The starting design is a 126-residue nanobody whose three binding loops (CDRs) rest against helices of an ArnR1-like winged helix-turn-helix domain-containing protein from Methanocella.

Target: MADENVEAMVGYISGNVRRKQIVEALSRGAESIEALGKLTRIPRLSLDKMMEEMAGKNIVKKEKNVYKLTEAGEQATTVLKAMR

Starting nanobody: QVQLQESGGGLVAAGGSLRLSCAASGNLFLIINNGWYRQAPGKERELVASITLDGSTNYADSVKGRFTISRDNAKNTVYLAMASLKPEDTAVYYCAALELILYGRRPGDYDEKQYWGQGTQVTVSS

In silico complex, binder last:
């Protein structure tokens, strides 16, 4: 049950290689800001800002010190991988 | 259910131009790819051009630089602008749409469904 927000999320993520790197790392099980930083090579200040922006768009969620894709974020990632 | 209707085909002289249109109607939920295919007499149907949900395009080598695929999301219409037409471009052109059906959250929890239009004839005379 995808909605119009998933289409917008796909456009947003696909427009920036760093956003794609973040969602790929999360989809592979990275959960901490430290792990995301190591996997993406994004400087910490930029990564914090991007994680806040993506949380505001309901792509990721933070629970204590754990980041995960939301349901909508997982659907957007699936669409990105299926596009060819 | 998605219905696709092509228009804009016809007879044109070599070197000429045509623009094909594909109007989509029905339940247009999560179409991730639109495309144009063509089939000449006695040949297999082949991909001509495609455009993804995020706007990325792909073209067959035989049409690169001459054909342009585009999409108007407000009109639910996909276009194929064809320029510098050659007799070998003569074929029935089919519009296609690929629906992604998400039935779960896991990466493999989806199906794909391909829709086709009825085709429009393009004939390029020498």
């Amino acid at each position: 049950m995808a909605d119009e927000n998933v289409e917008a999320m796909v456009g947003y993520i696909s427009g920036n290689v760093r956003r794609k790197q973040i969602v790929e790392a999360l989809s592979r099980g990275a959960e901490s800001i430290e792990a995301l930083g190591k996997l993406t090579r994004i400087p910490r200040l930029s990564l914090d800002k991007m994680m806040e922006e993506m949380a505001g768009k309901n792509i990721v969620k933070k629970e204590k010190n754990v980041y995960k894709l939301t349901e909508a974020g997982e659907q957007a990632t699936t669409v990105l991988k299926a596009m060819r | 259910q998605v219905q696709l209707q092509e228009s804009g085909g016809g007879l044109v002289a070599a070197g000429g131009s045509l623009r094909l249109s594909c109007a989509a109607s029905g339940n247009l939920f999560l179409i991730i790819n639109n495309g144009w295919y063509r089939q000449a007499p006695g040949k297999e149907r082949e991909l001509v051009a495609s455009i993804t949900l995020d706007g990325s395009t792909n073209y067959a080598d035989s049409v690169k630089g001459r054909f342009t695929i585009s999409r108007d999301n407000a009109k639910n219409t996909v276009y194929l602008a064809m320029a510098s037409l050659k007799p070998e471009d003569t074929a029935v052109y089919y519009c296609a749409a690929l629906e992604l059906i998400l039935y779960g959250r896991r990466p493999g929890d989806y199906d794909e469904k391909q829709y086709w239009g009825q085709g429009t004839q393009v004939t390029v005379s020498s």

All structures and binding effects here are model predictions, not experimental findings. Numbering runs sequentially along each chain rather than by an antibody scheme, and edits are always to the binder.

In CDR1, Phe29 lies against target Asp3, and Ile32 against target Ala82 and Met83. In CDR2, Thr52, Leu53 and Asp54 cover target Glu7, Val10, Ser14 and Met83. CDR3 follows the target helix from Glu71 to Ala82, and its Glu112 forms a salt bridge with target Arg84. This design is the first running best.

## Candidate 1

The edits are p.Phe29Arg + p.Thr52Ser + p.Arg105Pro, at residues touching target Asp3, Met83 and Glu71, respectively. As a result, predicted affinity decreases. No reliable pose emerges, and with all three loops altered, the cause cannot be located.

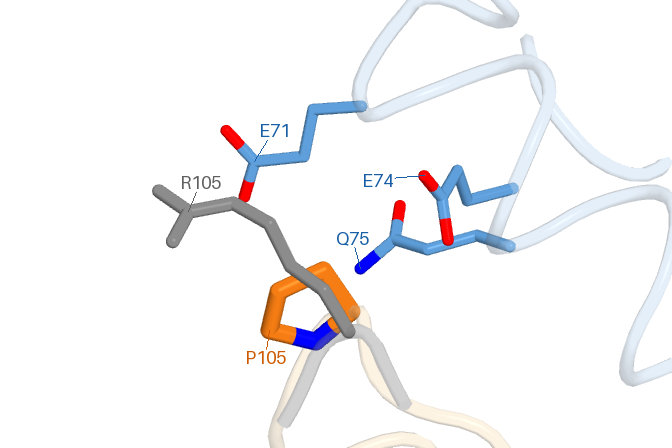
Binder edit p.Arg105Pro near target Glu71, Glu74 and Gln75, with the old side chain gray, the new one orange and the target's residues blue. Here and below, any dashes link polar atoms that lie close in one sampled model; the description keeps to bonds found in a majority of the models.

## Candidate 2

In p.Leu53Ser + p.Leu98Pro + p.Leu100Arg, Leu53 starts against target Glu7 and Val10, Leu98 grazes target Arg84, and Leu100 covers target Val79 and Ala82. With the running best as the baseline, the edits sharply lower predicted affinity. The binder's placement becomes uncertain, plausibly because polar and charged side chains now face nonpolar surface.

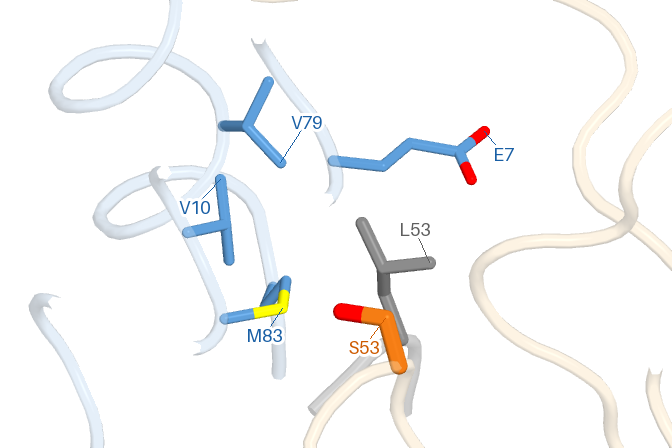
Edit p.Leu53Ser, overlaid on the earlier pose, with target Glu7, Val10, Val79 and Met83.

## Candidate 3

Next, p.Leu53Gly + p.Leu98Ala + p.Arg105Lys shortens the residues at target Glu7 and Val10, Arg84, and Glu71, respectively. Binding is expected to fall far below the running best. The complex has no dependable structure. Lysine preserves the positive charge, so trimming the leucines seems the likelier cost.

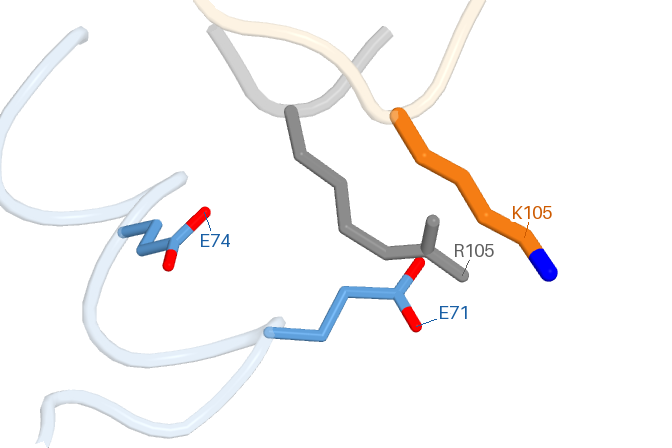
Edit p.Arg105Lys, overlaid on the earlier pose, with target Glu71 and Glu74.

## Candidate 4

The combination p.Asn34Gln + p.Asp109Gly + p.Gln114Asn changes residues with no lasting target contact. It greatly weakens predicted binding and leaves the pose unresolved. Contacts do not explain this, though these residues may support the loops' shape.

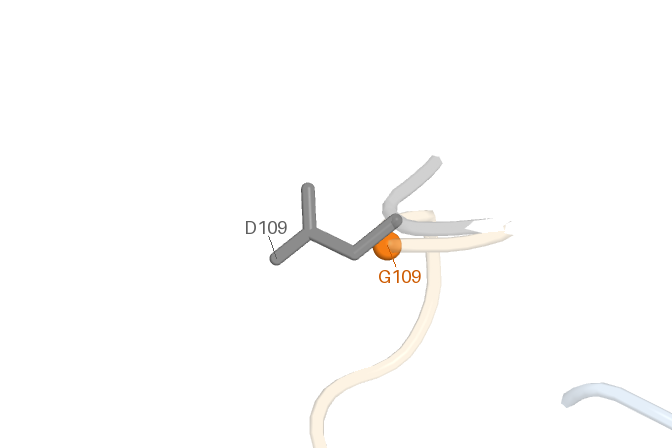
Edit p.Asp109Gly, with no target residue close enough to draw.

## Candidate 5

Before p.Asn33Lys + p.Leu53Met + p.Arg105Ser, Asn33 brushes target Met83 and Arg84, Leu53 meets target Glu7 and Val10, and Arg105 meets target Glu71. Swapping these in is predicted to make a much stronger binder, which becomes the running best.

Met53 spans target Val10 and Met83, Lys33 only grazes target Met83, and Ser105 still touches target Glu71. Binder Phe29 shifts from target Asp3 toward Glu7, which binder Leu30 also contacts, and binder Leu102 reaches target Ala2. Flexible methionine may fit the nonpolar patch better than branched leucine, but its contribution is not isolated.

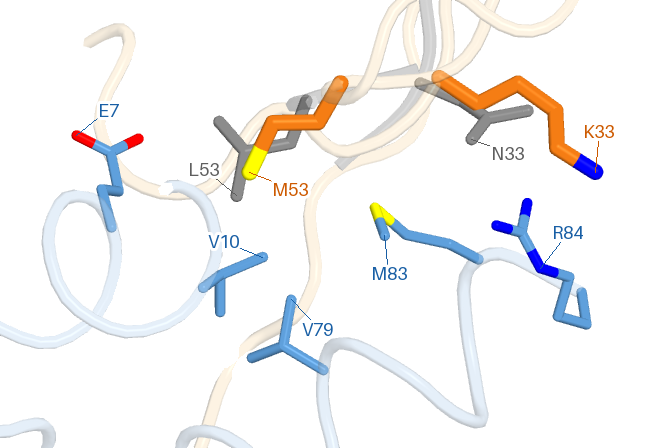
Edits p.Leu53Met + p.Asn33Lys with target Glu7, Val10, Val79, Met83 and Arg84.

## Candidate 6

Here the edits are p.Phe29Arg + p.Thr52Ser + p.Leu100Val. Phe29 now rests on target Ala2, Val6 and Glu7, Thr52 skims target Met83, and Leu100 covers target Val79 and Ala82. As a result of the edits, computed affinity decreases.

Arg29 lies by target Asp3 and Glu4 without a salt bridge, while Ser52 and Val100 make only faint contact. Binder Leu102 picks up target Val6 and Val79, but binder Leu30 trades target Val79 for Asp3. Nonpolar packing may be looser overall.

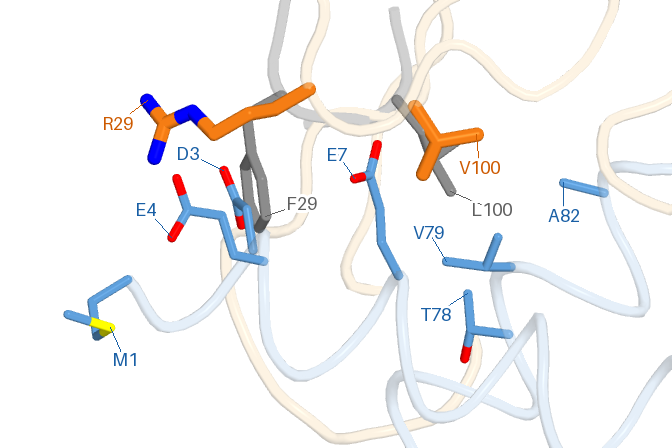
Edits p.Phe29Arg + p.Leu100Val with target Asp3, Glu4, Glu7, Val79 and Ala82.

## Candidate 7

In p.Ile32Ala + p.Asn34Gln + p.Ser105Pro, the original Ile32 touches target Ala82 and Met83, Asn34 has no steady partner, and Ser105 touches target Glu71. Against the running best, the set greatly lowers modelled affinity. No trustworthy pose remains. The edit shared with candidate 4, p.Asn34Gln, is a suspect, although never tested alone.

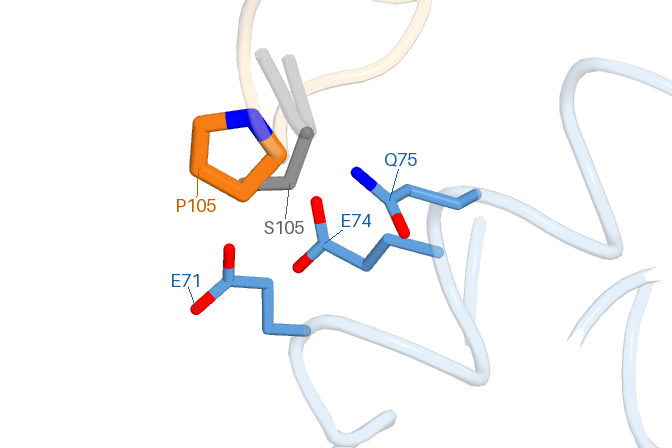
Edit p.Ser105Pro with target Glu71, Glu74 and Gln75.

## Candidate 8

The set p.Phe29Pro + p.Ile31Arg + p.Thr52Asn replaces the ring on target Ala2, Val6 and Glu7, along with light contacts to target Glu7 and Met83. Binding is expected to decrease relative to the running best.

Asn52 settles against target Met83, but Pro29 reaches only target Asp3 and Arg31 finds no stable partner. Binder Leu30 loses target Val79 and its backbone hydrogen bond to target Glu7, suggesting that CDR1 is displaced.

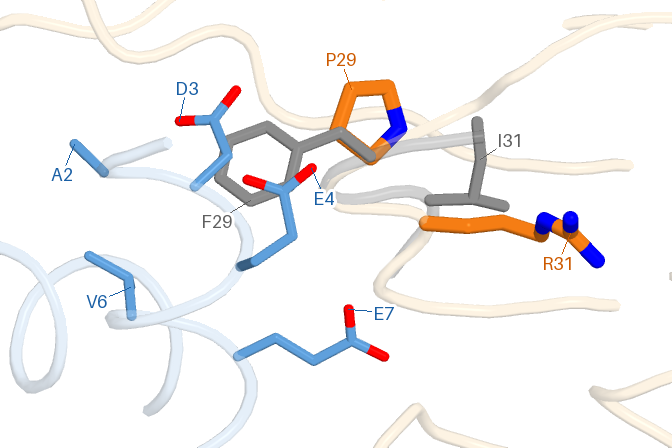
Edits p.Phe29Pro + p.Ile31Arg with target Ala2, Asp3, Glu4, Val6 and Glu7.

## Candidate 9

With p.Leu30Phe + p.Asp54Asn + p.Arg106Ser, the outgoing Leu30 contacts target Val6, Glu7 and Val79, Asp54 contacts target Met83, and Arg106 has no consistent partner. The edits severely weaken computed binding, and the pose is indeterminate. A rigid ring may fit poorly in leucine's place, though the two lost charges could also matter.

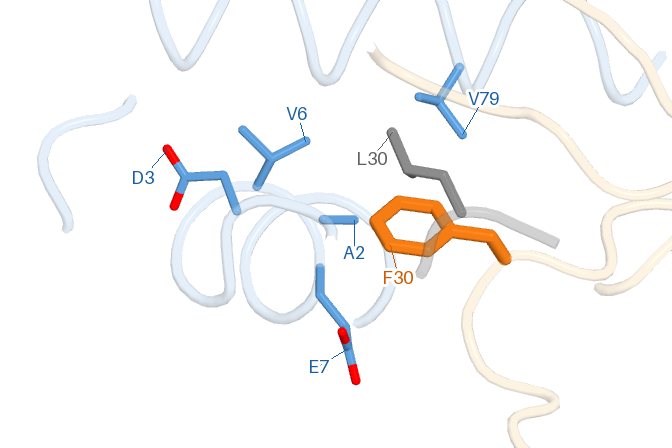
Edit p.Leu30Phe with target Asp3, Val6, Glu7 and Val79.

## Candidate 10

The edits p.Phe29Tyr + p.Ile32Val + p.Leu100Thr affect residues lying on target Ala2, Val6 and Glu7, on Ala82 and Met83, and on Val79 and Ala82, respectively. Swapping them in leaves a far weaker predicted binder that cannot be placed reliably. Tyrosine and threonine bring hydroxyls to largely nonpolar contacts, where they may lack hydrogen-bond partners.

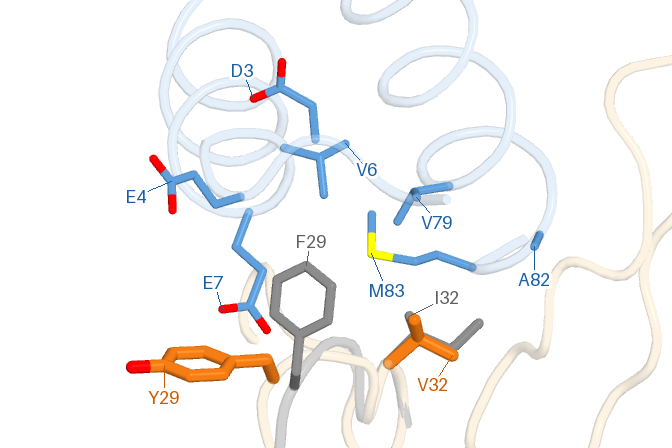
Edits p.Phe29Tyr + p.Ile32Val, overlaid on the earlier pose, with target Val6, Glu7, Ala82 and Met83.

## Candidate 11

The same residues, with the same contacts, change in p.Phe29Arg + p.Ile32Ala + p.Leu100Val. As a result, predicted affinity increases, and this becomes the running best.

Arg29 forms a salt bridge with target Asp3, Ala32 keeps target Ala82 and Met83, and Val100 holds target Val79. Binder Lys33 now hydrogen-bonds to the backbone of target Arg84, and binder Met53 gains target Glu7, although Leu30 loses its backbone hydrogen bond. Candidate 6 shares two of these edits but keeps Ile32 and carries Ser52. Alanine may let the loops seat more closely in this combination, though it does not suffice in candidate 7.

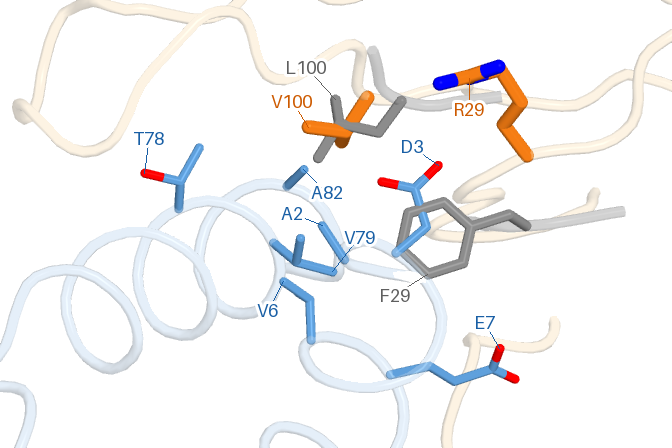
Edits p.Phe29Arg + p.Leu100Val with target Asp3, Glu7, Val79 and Ala82.

## Candidate 12

Before p.Leu102Met + p.Ser105Tyr + p.Glu112Ile, Leu102 touches target Val6, Gln75 and Thr78, Ser105 touches target Glu71 and Gln75, and Glu112 brushes target Ala82. Taking the running best as the baseline, the edits markedly lower predicted affinity.

Met102 retains only target Gln75, Tyr105 only target Glu71, and Ile112 remains marginal. Binder Met53 also loses target Met83. Leucine's branched shape may be what links the two target helices at position 102.

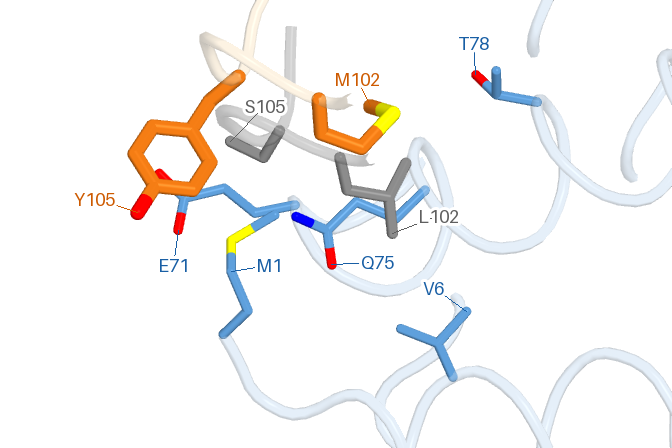
Edits p.Leu102Met + p.Ser105Tyr with target Val6, Glu71, Gln75 and Thr78.

## Candidate 13

In p.Leu30Ser + p.Thr52Phe + p.Val100Trp, the original residues meet target Asp3, Met83 and Val79, respectively. Binding is expected to drop steeply relative to the running best. No convincing pose appears, perhaps because two large rings crowd sites previously filled by small side chains.

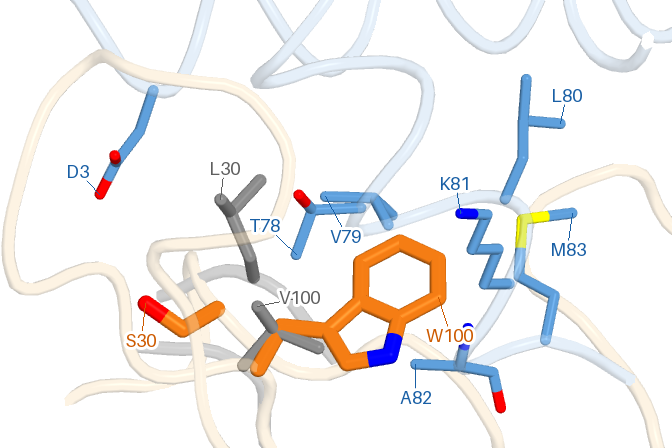
Edits p.Val100Trp + p.Leu30Ser, overlaid on the earlier pose, with target Asp3, Thr78, Val79 and Ala82.

## Candidate 14

The set p.Ala32Ile + p.Lys33Met + p.Gly104Thr alters Ala32, on target Ala82 and Met83, and two hydrogen-bonding residues: Lys33, to the target Arg84 backbone, and Gly104, through its own backbone to target Gln75. It greatly weakens modelled binding, with no settled pose. Methionine cannot replace lysine's hydrogen bond, and threonine may restrict the backbone. Isoleucine is tolerated in earlier designs, so any cost from it probably depends on its neighbors.

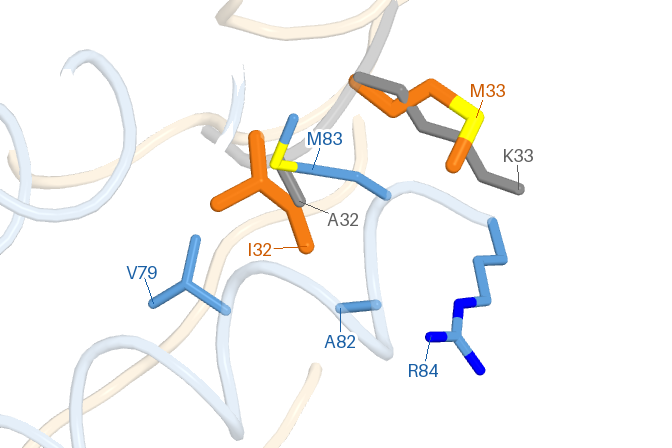
Edits p.Lys33Met + p.Ala32Ile, overlaid on the earlier pose, with target Val79, Ala82, Met83 and Arg84.

## Candidate 15

With p.Ala32Val + p.Met53Tyr + p.Ser105Tyr, three residues grow. Ala32 touches target Ala82 and Met83, Met53 touches target Glu7, Val10, Val79 and Met83, and Ser105 touches target Glu71 and Gln75. The swap is predicted to leave a much weaker binder. Its position is uncertain, and tyrosine may be too rigid for the space methionine fills.

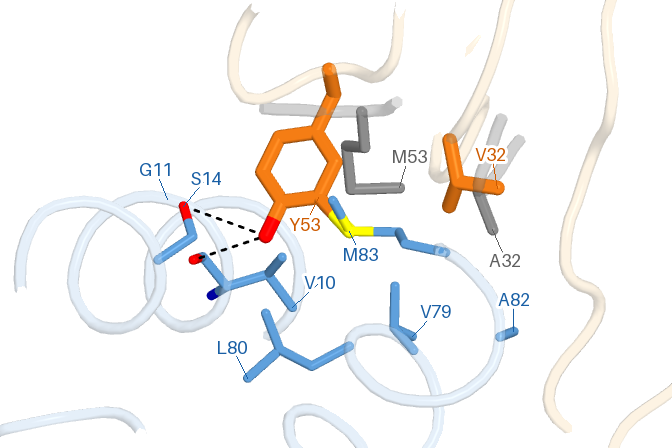
Edits p.Met53Tyr + p.Ala32Val with target Val10, Ser14, Val79, Ala82 and Met83.

## Candidate 16

Before p.Thr52Ser + p.Glu99Gln + p.Ser105Pro, Thr52 lies on target Met83, Glu99 has no regular partner, and Ser105 meets target Glu71 and Gln75. As a result of these edits, computed affinity increases, giving a new running best.

Ser52 keeps its contact and adds a hydrogen bond to the target Met83 backbone. Pro105 touches target Glu71, and Gln99 stays unengaged. Binder Leu30 regains its backbone hydrogen bond to target Glu7, while binder Asp54 loses one to target Ser14 and binder Leu102 leaves target Thr78. The added bonds may help, as may removing a negative charge opposite an acidic surface. Ser52 and Pro105 both occur in earlier unsuccessful candidates, so any benefit appears to depend on context.

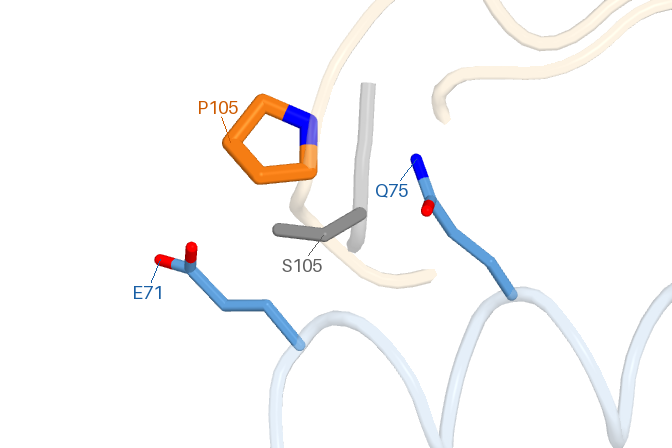
Edit p.Ser105Pro with target Glu71 and Gln75.

## Candidate 17

The edits p.Lys33Met + p.Val100Ile + p.Glu112Tyr replace the hydrogen-bond donor to target Arg84, the residue on target Val79 and a faint contact with target Ala82. Relative to the running best, they sharply lower predicted affinity, leaving no credible pose. As in candidate 14, losing lysine's hydrogen bond is a possible cause.

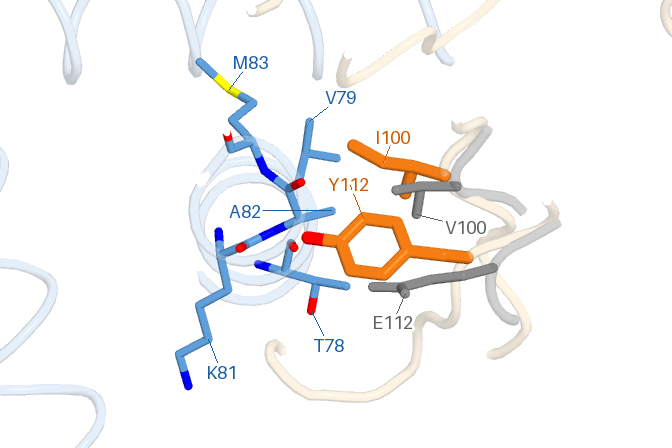
Edits p.Val100Ile + p.Glu112Tyr, overlaid on the earlier pose, with target Thr78, Val79, Lys81 and Ala82.

## Candidate 18

In p.Ile31Leu + p.Ala32Gly + p.Asp54Gly, Ile31 starts out grazing target Glu7, Ala32 touches target Ala82 and Met83, and Asp54 touches target Ser14 and Met83. Binding is expected to decrease greatly. The pose is unresolved, possibly because the glycines remove packing around target Met83 and loosen two loops.

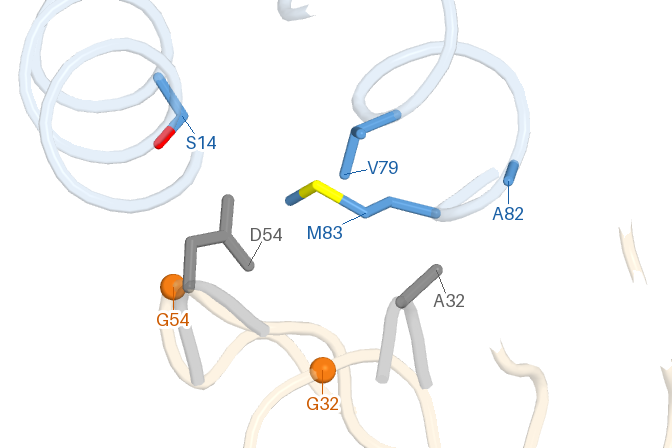
Edits p.Ala32Gly + p.Asp54Gly, overlaid on the earlier pose, with target Ser14, Val79, Ala82 and Met83.

## Candidate 19

Before p.Leu28Ile + p.Ala32Ser + p.Tyr110Thr, Leu28 skims target Glu7, Ala32 meets target Ala82 and Met83, and Tyr110 covers target Thr78. The combination strongly weakens predicted binding, and no dependable arrangement emerges. Serine puts a hydroxyl against nonpolar surface, and threonine probably lacks tyrosine's reach.

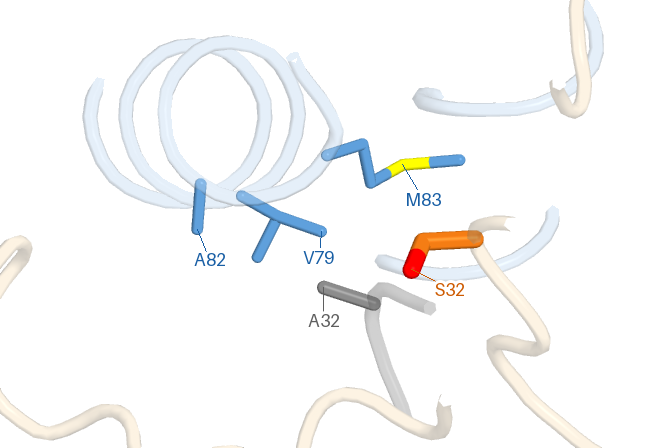
Edit p.Ala32Ser with target Val79, Ala82 and Met83.

## What the predictions favor

Candidate 16 is the best overall, with a confidently modelled interface and far stronger predicted binding than the start. It carries p.Phe29Arg + p.Ile32Ala + p.Asn33Lys + p.Thr52Ser + p.Leu53Met + p.Glu99Gln + p.Leu100Val + p.Arg105Pro.

Final nanobody: QVQLQESGGGLVAAGGSLRLSCAASGNLRLIAKNGWYRQAPGKERELVASISMDGSTNYADSVKGRFTISRDNAKNTVYLAMASLKPEDTAVYYCAALQVILYGPRPGDYDEKQYWGQGTQVTVSS

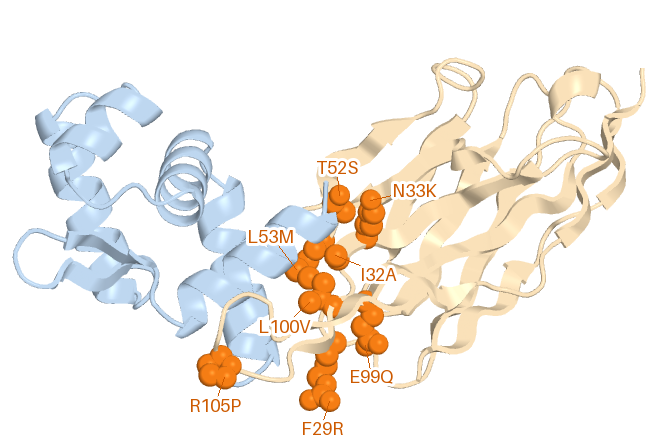
The whole final complex, with the target pale blue, the binder pale orange and side chains that differ from the start as orange spheres.

The predictions favor closely fitted nonpolar side chains over target Val6, Val10, Val79, Ala82 and Met83. The binder supplies flexible Met53, compact Ala32 and Val100, and leucines at 30, 98 and 102. Along the target helix from Glu71 to Thr78, binder Pro105, Pro107 and Tyr110 extend the packing.

Around this core, the favored design places polar anchors. Binder Arg29 pairs with target Asp3, while Lys33 and Ser52 hydrogen-bond to the backbone of target Arg84 and Met83. The backbones of binder Leu30 and Gly104 bond to target Glu7 and Gln75, and binder Asp54 rests by target Ser14.

Because edits always come in groups, the cautions are inferences. The predictions disfavor aromatic rings at binder positions 30, 52, 53, 100 and 105, polar or vanishing side chains at 32, 53 and 100, and replacing Lys33 or Asp54. Even conservative edits, or edits without target contact, can accompany large predicted losses, so each side chain is best judged together with its neighbors.